The target is a CdiI immunity protein domain-containing protein from Gammaproteobacteria.

Target sequence: MKSDKKFVLAIFNELFEKNFEQYKESLSKPINSDGDSYAKARNALAALSDNDRADVFAFFNVIIADSASVVLGTLDGVHFPDDLDGDFIVSCDGEEIQGDLMDIFIERAQEKNIYG

Starting minibinder sequence: NSLFYYVQPREDGDYVVYTAAGRDENGNLNILRVKVKKEDVKEEDLEEFKRLAAEVREAQKDKDPERAERVFEKAVAIIERLAAQ

Structure prediction before any mutation:
């Protein structure tokens, strides 16, 4: 497997198989009156029907994928955030891996139905 | 707020993968992709798609969304034609 694909698939799995699942578990815990962002999110989500809550969680995946695409696309030189100049290089063990990072990522996301 | 217009050919094993991704009028990301075996690739199509990819990147870099959209639509037309074959 090429280094760029290995990198992207590892990041993809971390985001969706680990981090998203951790947030889904955390946000399903019992509600309380703590004032932090997690407690407020739990309270808001608990007020939804089961179906509406599932739809909101599914949309979190879209936001995660789009956020990762901004970063990867910027490193690839195909996305151009305001007030940022320069050509970026990503090297892994002396090998440049930038160029196709975002394309590989959105291909995987599409295969896994992240966009619904 | 950046608008996504993305056009890229990519070599993947024995295939060339043609991708065009962009946001529709509702803000939804639409991704079109076709894979063509290298032996079936017409050089004229690949060279035109590379030219369009470079032009989309320049238009996005220049913050020119109208130019980016016009070029993107040409890339979509190529993908749709290749997918219909």
């Amino acid at each position: 497997m090429k280094s760029d694909k290995k990198f992207v698939l590892a990041i993809f799995n971390e985001l969706f198989e680990k981090n998203f699942e951790q947030y889904k578990e955390s946000l399903s815990k019992p509600i309380n009156s703590d004032g932090d962002s997690y407690a407020k999110a739990r309270n808001a989500l608990a007020a939804l029907s089961d179906n509406d809550r599932a739809d909101v969680f599914a949309f979190f995946n879209v936001i995660i994928a789009d956020s990762a695409s901004v970063v990867l696309g910027t490193l690839d030189g195909v996305h151009f955030p305001d007030d940022l100049d320069g050509d970026f290089i990503v090297s892994c063990d002396g090998e440049e891996i930038q160029g196709d990072l975002m394309d590989i990522f959105i291909e995987r996301a599409q295969e896994k139905n992240i966009y619904g | 707020n950046s608008l996504f217009y993305y056009v890229q050919p990519r070599e993947d094993g024995d295939y060339v993968v043609y991708t065009a991704a962009g946001r529709d009028e509702n803000g939804n990301l639409n991704i079109l992709r076709v894979k063509v075996k290298k032996e079936d690739v017409k050089e004229e199509d690949l060279e035109e798609f590379k030219r369009l990819a470079a032009e989309v990147r320049e238009a996005q870099k220049d913050k020119d969304p109208e130019r980016a959209e016009r070029v993107f639509e040409k890339a979509v037309a190529i993908i749709e034609r290749l997918a219909a074959q």

All structures and binding effects described here are computed predictions, not measurements.

## Design 1

The starting binder, our first reference, receives F4Q, Q8Y and L29M. Its Phe4 rests on target Met102, Gln8 hydrogen-bonds to target Gly99 and Asp100, and Leu29 meets target Tyr115. The predicted consequence is roughly preserved binding. Tyr8 keeps both bonds and adds packing, while binder Leu3 takes over on Met102, perhaps offsetting the contacts lost at positions 4 and 29.

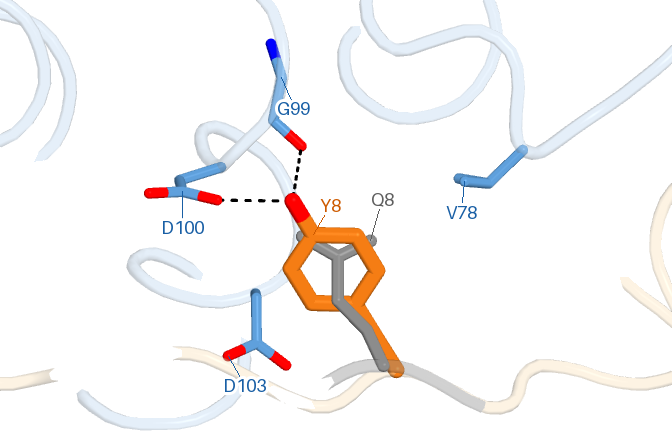
Q8Y, with the old side chain gray, the new one orange, and target Val78, Gly99, Asp100 and Asp103 blue. In every panel, a dashed line is a polar contact in that particular model; the description keeps to bonds found in a majority of the models.

## Design 2

Q8P replaces the same hydrogen-bonding glutamine, and E25S changes a loop residue with no lasting target contact. The modelled outcome is a less stable complex. Neither new residue engages the target, and binder Tyr6 loses most of its packing. Proline cannot donate hydrogen bonds and probably distorts this first strand.

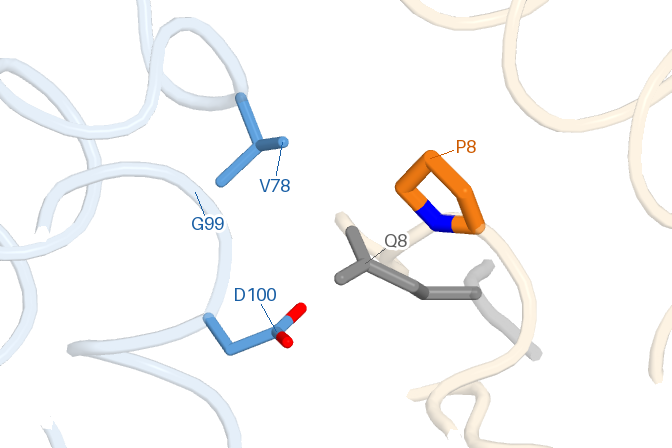
Q8P beside target Val78, Gly99 and Asp100.

## Design 3

F4L and L29D alter the contacts with target Met102 and Tyr115, while R33V replaces an arginine salt-bridged to target Asp103 and lying against Glu107. Affinity will probably fall sharply. The binder can no longer be placed reliably, so contacts offer no explanation, though a more negative binder plausibly suits this acidic surface poorly.

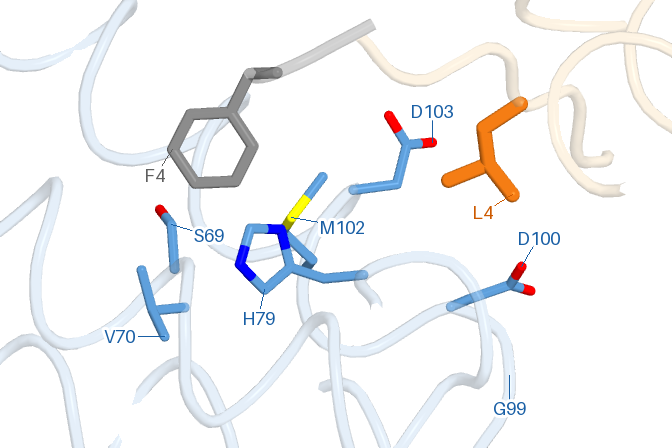
F4L overlaid on the reference pose, near target His79, Met102 and Asp103.

## Design 4

R10H changes an arginine that lies against target Asp100, Asp103 and Ile104 and forms salt bridges with Asp103 and Glu107. In the model, it renders the binder far less sticky. No dependable binding mode remains. Histidine, shorter and mostly neutral, presumably cannot span the two carboxylates.

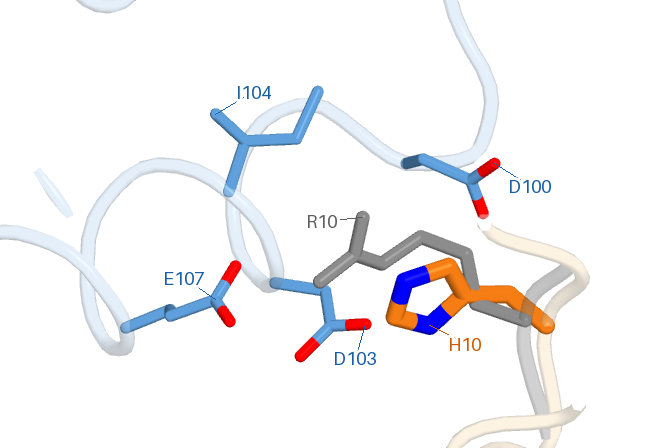
R10H among target Asp100, Asp103, Ile104 and Glu107.

## Design 5

F4R and R10T replace the ring on target Met102 and the arginine between target Asp103 and Glu107. The computed consequence is greatly weakened binding. The docking is again uncertain, and losing binder Arg10 may be explanation enough.

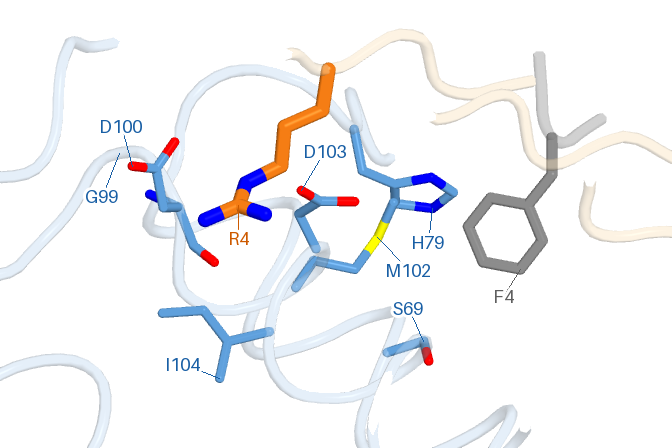
F4R superimposed on the reference pose, near target Ser69, His79 and Met102.

## Design 6

F4M and R10V revisit those positions, joined by I31L. Binder Ile31 nestles against target Ile106, Gln110 and Tyr115, and its backbone bonds to Gln110. Together they are predicted to destabilize the complex severely. With no trustworthy pose and Arg10 gone, the two conservative substitutions cannot be judged.

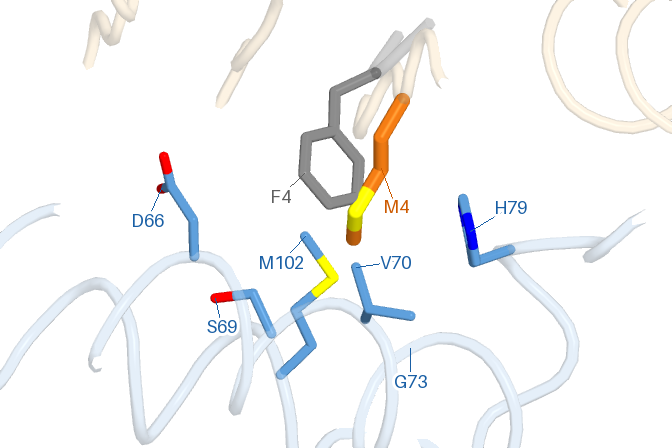
F4M near target Val70, His79 and Met102.

## Design 7

R10W and R33H replace both arginines facing target Asp103 and Glu107, and I31V shortens the side chain on target Ile106. Affinity is expected to drop steeply. No convincing complex emerges, suggesting that tryptophan's bulk is no substitute for arginine's charge.

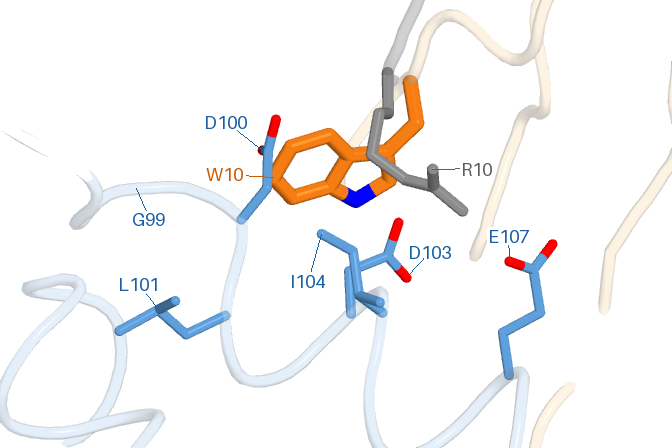
R10W laid onto the reference pose, near target Asp100, Asp103, Ile104 and Glu107.

## Design 8

Q60N removes one methylene from a helix residue touching target Phe80. This makes the binder stickier in the prediction. Asn60 meets the same ring, so the contacts do not explain the gain. This design becomes the reference.

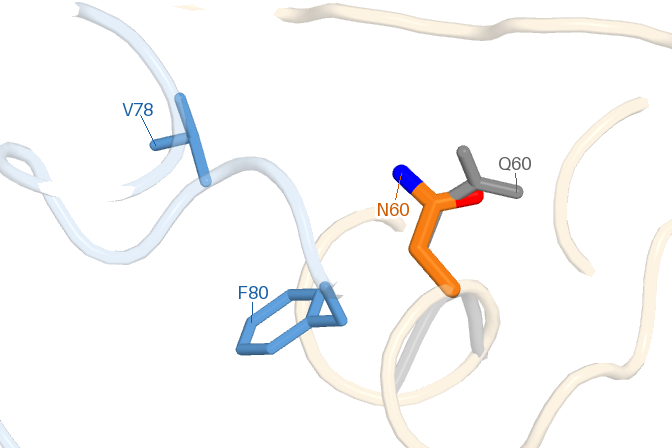
Q60N beside target Val78 and Phe80.

## Design 9

F4L, Q8R and K35I come together. Binder Phe4 now touches target His79 and Met102, Gln8 bonds to target Gly99 and Asp100, and Lys35 pairs with target Glu107. The expected consequence is weaker binding. Arg8 gains a salt bridge to Asp100, but Leu4 and Ile35 make no lasting contact, and binder Arg33 loses its bridge to target Asp103. These losses probably outweigh the gain.

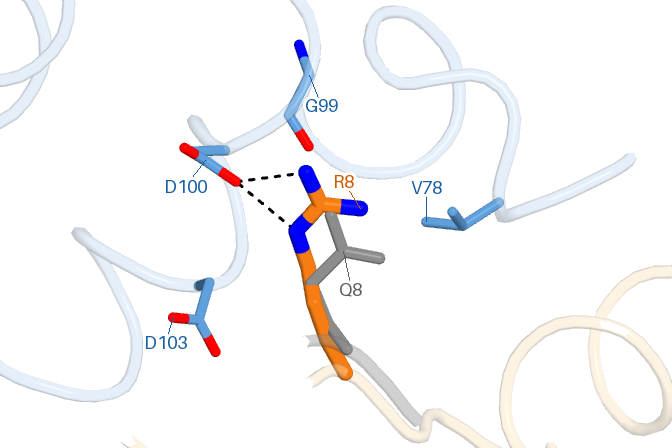
Q8R near target Gly99, Asp100 and Asp103.

## Design 10

Q8H and L29F put rings in place of the glutamine on target Gly99 and Asp100 and the leucine on target Tyr115. The computed outcome is a more stable complex. His8 gives up Gly99, keeps the Asp100 bond and leans on target Asp103, while Phe29 only grazes the surface. Binder Tyr6 and Arg57 gain hydrogen bonds to the target backbone at Asp103 and Gly77, suggesting better overall seating. Both substitutions enter the reference.

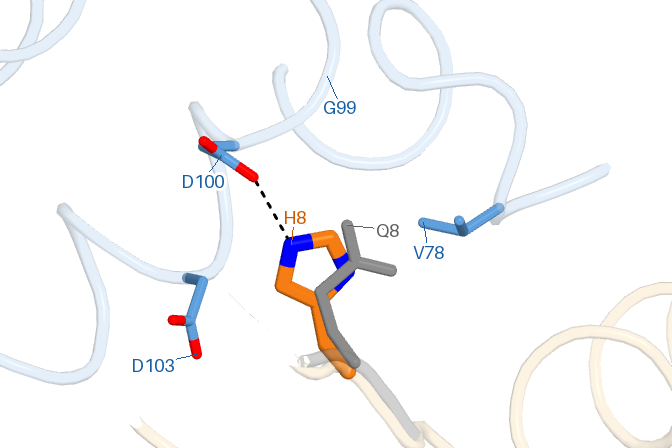
Q8H near target Gly99, Asp100 and Asp103.

## Design 11

Y6R replaces a ring lodged among target Val78, Met102, Asp103 and Ile106. R33M changes a contact with target Asp103, Glu107 and Gln110, and N60E one with Phe80. Predicted affinity decreases greatly. Arg6 pairs with Asp103, but binder positions 10, 19 and 33 lose their polar bonds to it, and Glu60 hardly reaches Phe80. The new arginine may disrupt an existing network while sacrificing hydrophobic packing.

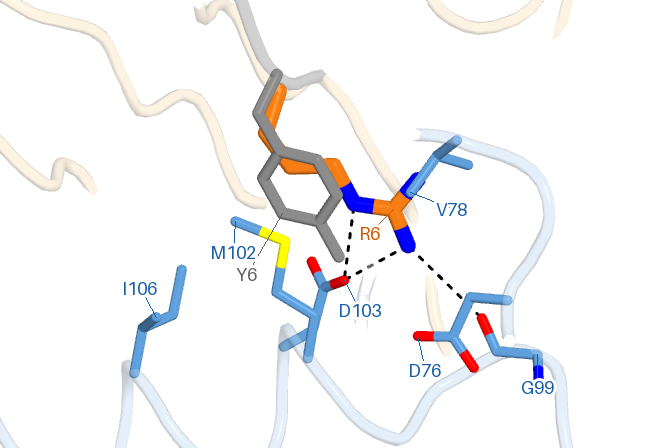
Y6R among target Val78, Gly99, Met102, Asp103 and Ile106.

## Design 12

F29K changes a ring brushing target Asp66, Met102 and Tyr115, and R33T the arginine on target Asp103, Glu107 and Gln110. The modelled binder becomes less sticky. Lys29 pairs with Asp66 and lies against Tyr115, but Thr33 keeps only the Gln110 bond. Threonine may be too short to cover this stretch of target helix.

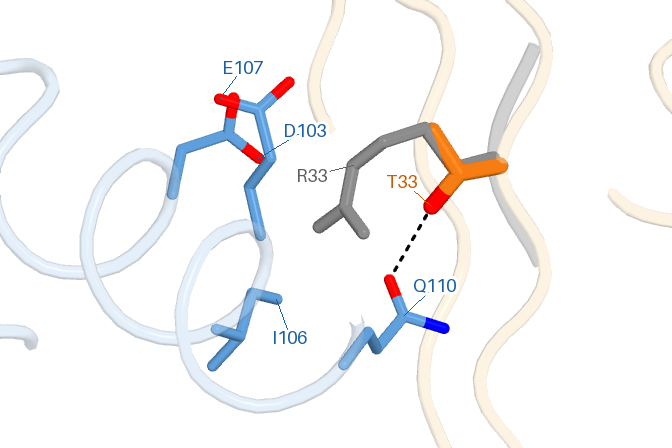
R33T facing target Asp103, Ile106, Glu107 and Gln110.

## Design 13

The substitutions are L3G, R23H and A77V. Binder Leu3 skims target His79, Arg23 pairs with target Asp66, and Ala77 has no persistent target contact. The predicted consequence is stronger binding. His23 gives up the salt bridge and neither Gly3 nor Val77 engages, but binder Arg33 now pairs with target Glu107. That may help, though the credit cannot be assigned. All three join the reference.

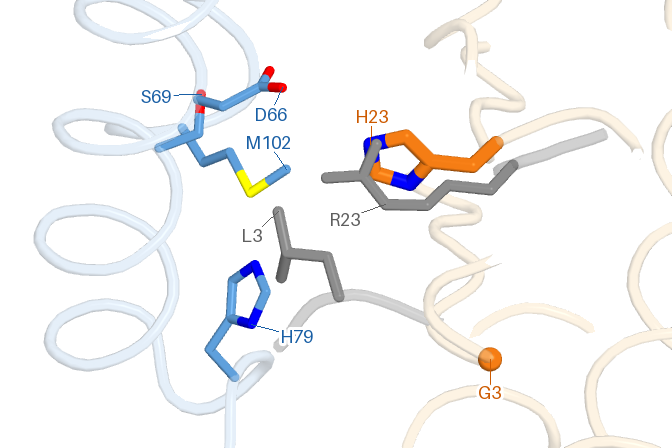
R23H and L3G near target Asp66, Ser69, His79 and Met102.

## Design 14

F4Y and Y6R alter the two rings that share target Met102. The pair is computed to destabilize the complex. Tyr4 shifts toward target Phe80 and bonds to its backbone. Arg6 bonds to target His79 and retains Met102, but abandons Val78, Asp103 and Ile106. Arginine again seems a poor replacement for tyrosine's broad packing face.

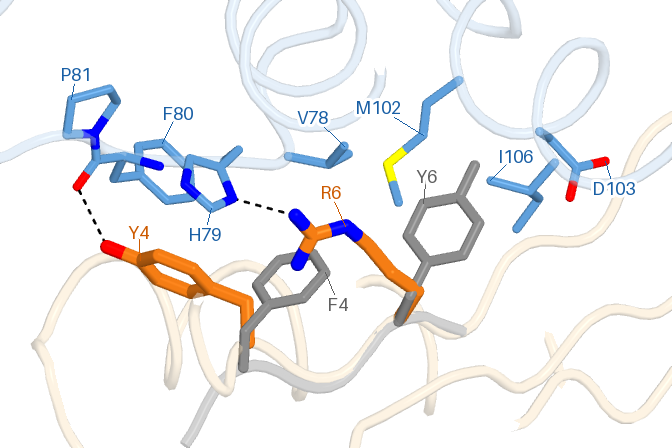
Y6R and F4Y with target Val78, His79, Phe80, Met102 and Ile106.

## Design 15

E11K and A21L change residues lightly touching target Lys2 and Ile106, respectively, while R57A truncates a side chain on target Gly77 and Phe80. Affinity is predicted to decrease. Lys11 has no stable partner, Leu21 and Ala57 make only marginal contact, and the binder's Ile31 packing on Ile106 and Arg33 salt bridge disappear. Crowding by Leu21 is one possible cause.

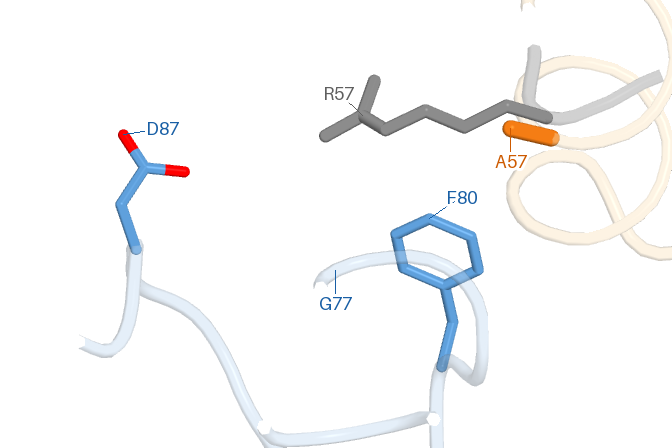
R57A near target Gly77, Phe80 and Asp87.

## Design 16

P9V and N28K change residues without lasting target contacts, and K35R changes a partner of target Glu107. The binder is modelled as about equally sticky. Val9 stays uninvolved, Lys28 bonds to the backbone of target Gly116, and Arg35 keeps the salt bridge, suggesting that either positive side chain serves. The reference stands.

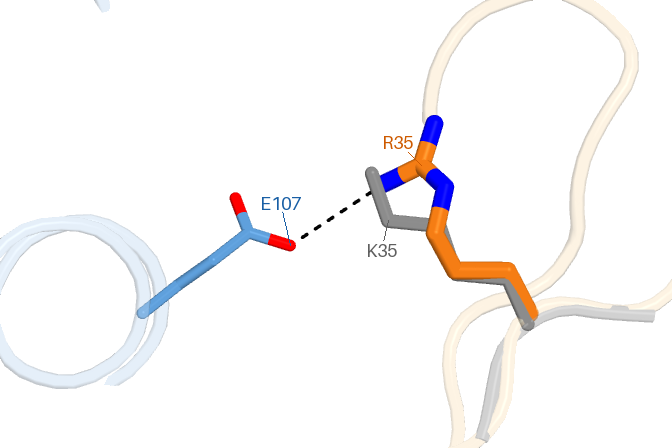
K35R facing target Glu107.

## Design 17

N28K and K35R return with R57A, which removes the arginine on target Gly77 and Phe80. The computed consequence is essentially preserved binding. Lys28 and Arg35 behave as before, and Ala57 just brushes Phe80. Binder Arg57 therefore looks dispensable, unless the other substitutions compensate. None is carried forward.

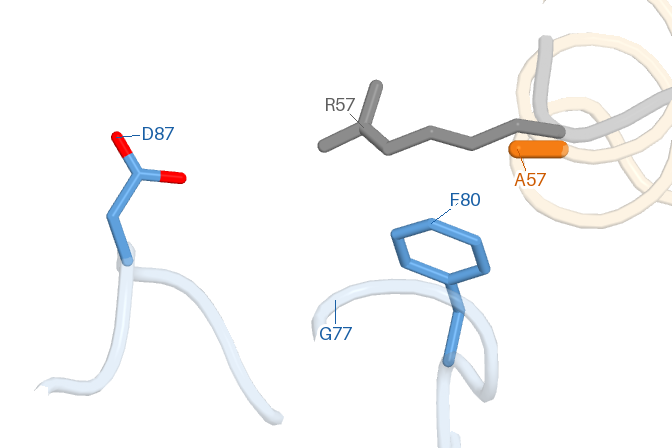
R57A with target Gly77, Phe80 and Asp87.

## Design 18

P9V, at a noncontacting position, accompanies F29M and R33L. Binder Phe29 now rests on target Tyr115, and Arg33 pairs with target Glu107. Predicted stability is about unchanged, so the reference stays. Val9 remains free of the target, while Met29 and Leu33 still lie against Tyr115 and Glu107. Packing may thus matter more than charge at position 33.

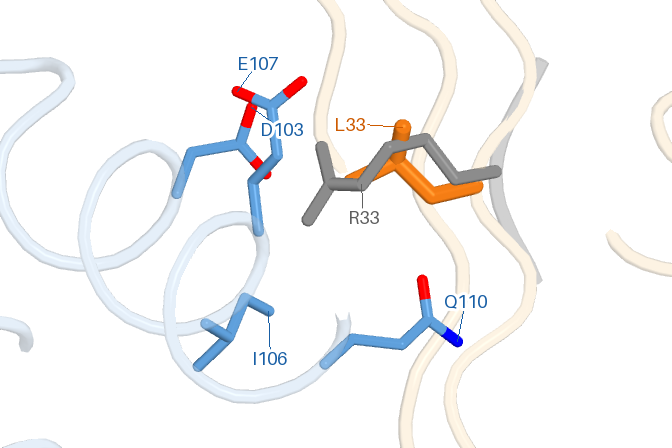
R33L facing target Asp103, Ile106, Glu107 and Gln110.

## What the target wants

Design 13 is the best overall, carrying L3G, Q8H, R23H, L29F, Q60N and A77V. It is predicted to bind far better than the start, with a confidently modelled interface.

Final sequence: NSGFYYVHPREDGDYVVYTAAGHDENGNFNILRVKVKKEDVKEEDLEEFKRLAAEVREANKDKDPERAERVFEKAVVIIERLAAQ

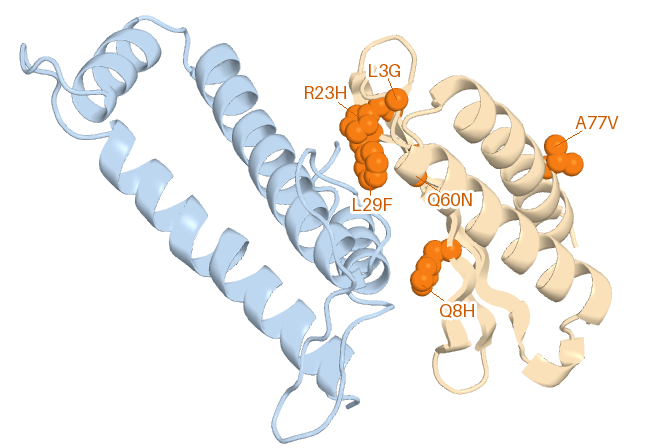
The final complex, with the target pale blue, the binder pale orange and substituted side chains as orange spheres.

The predictions favor a binder sheet that presents positive charge to target Asp103 and Glu107. Binder Arg10 is the clearest requirement, since every design lacking it loses a reliable pose, and Thr19 adds a hydrogen bond to Asp103. Position 35 accepts lysine or arginine, and position 33 arginine or, in the final background, leucine.

Beside these charges, the models favor binder Tyr6 and Ile31 covering the hydrophobic patch of target Val78, Met102, Ile106 and Tyr115, with more latitude at positions 4 and 29. Position 8 suits a largely neutral hydrogen-bond donor to target Asp100, and position 60 prefers asparagine to glutamine against target Phe80.

Above all, the predictions argue against replacing Arg10. Proline at position 8, arginine at 6 and short side chains at 33 also look best avoided, although each appears only alongside other substitutions.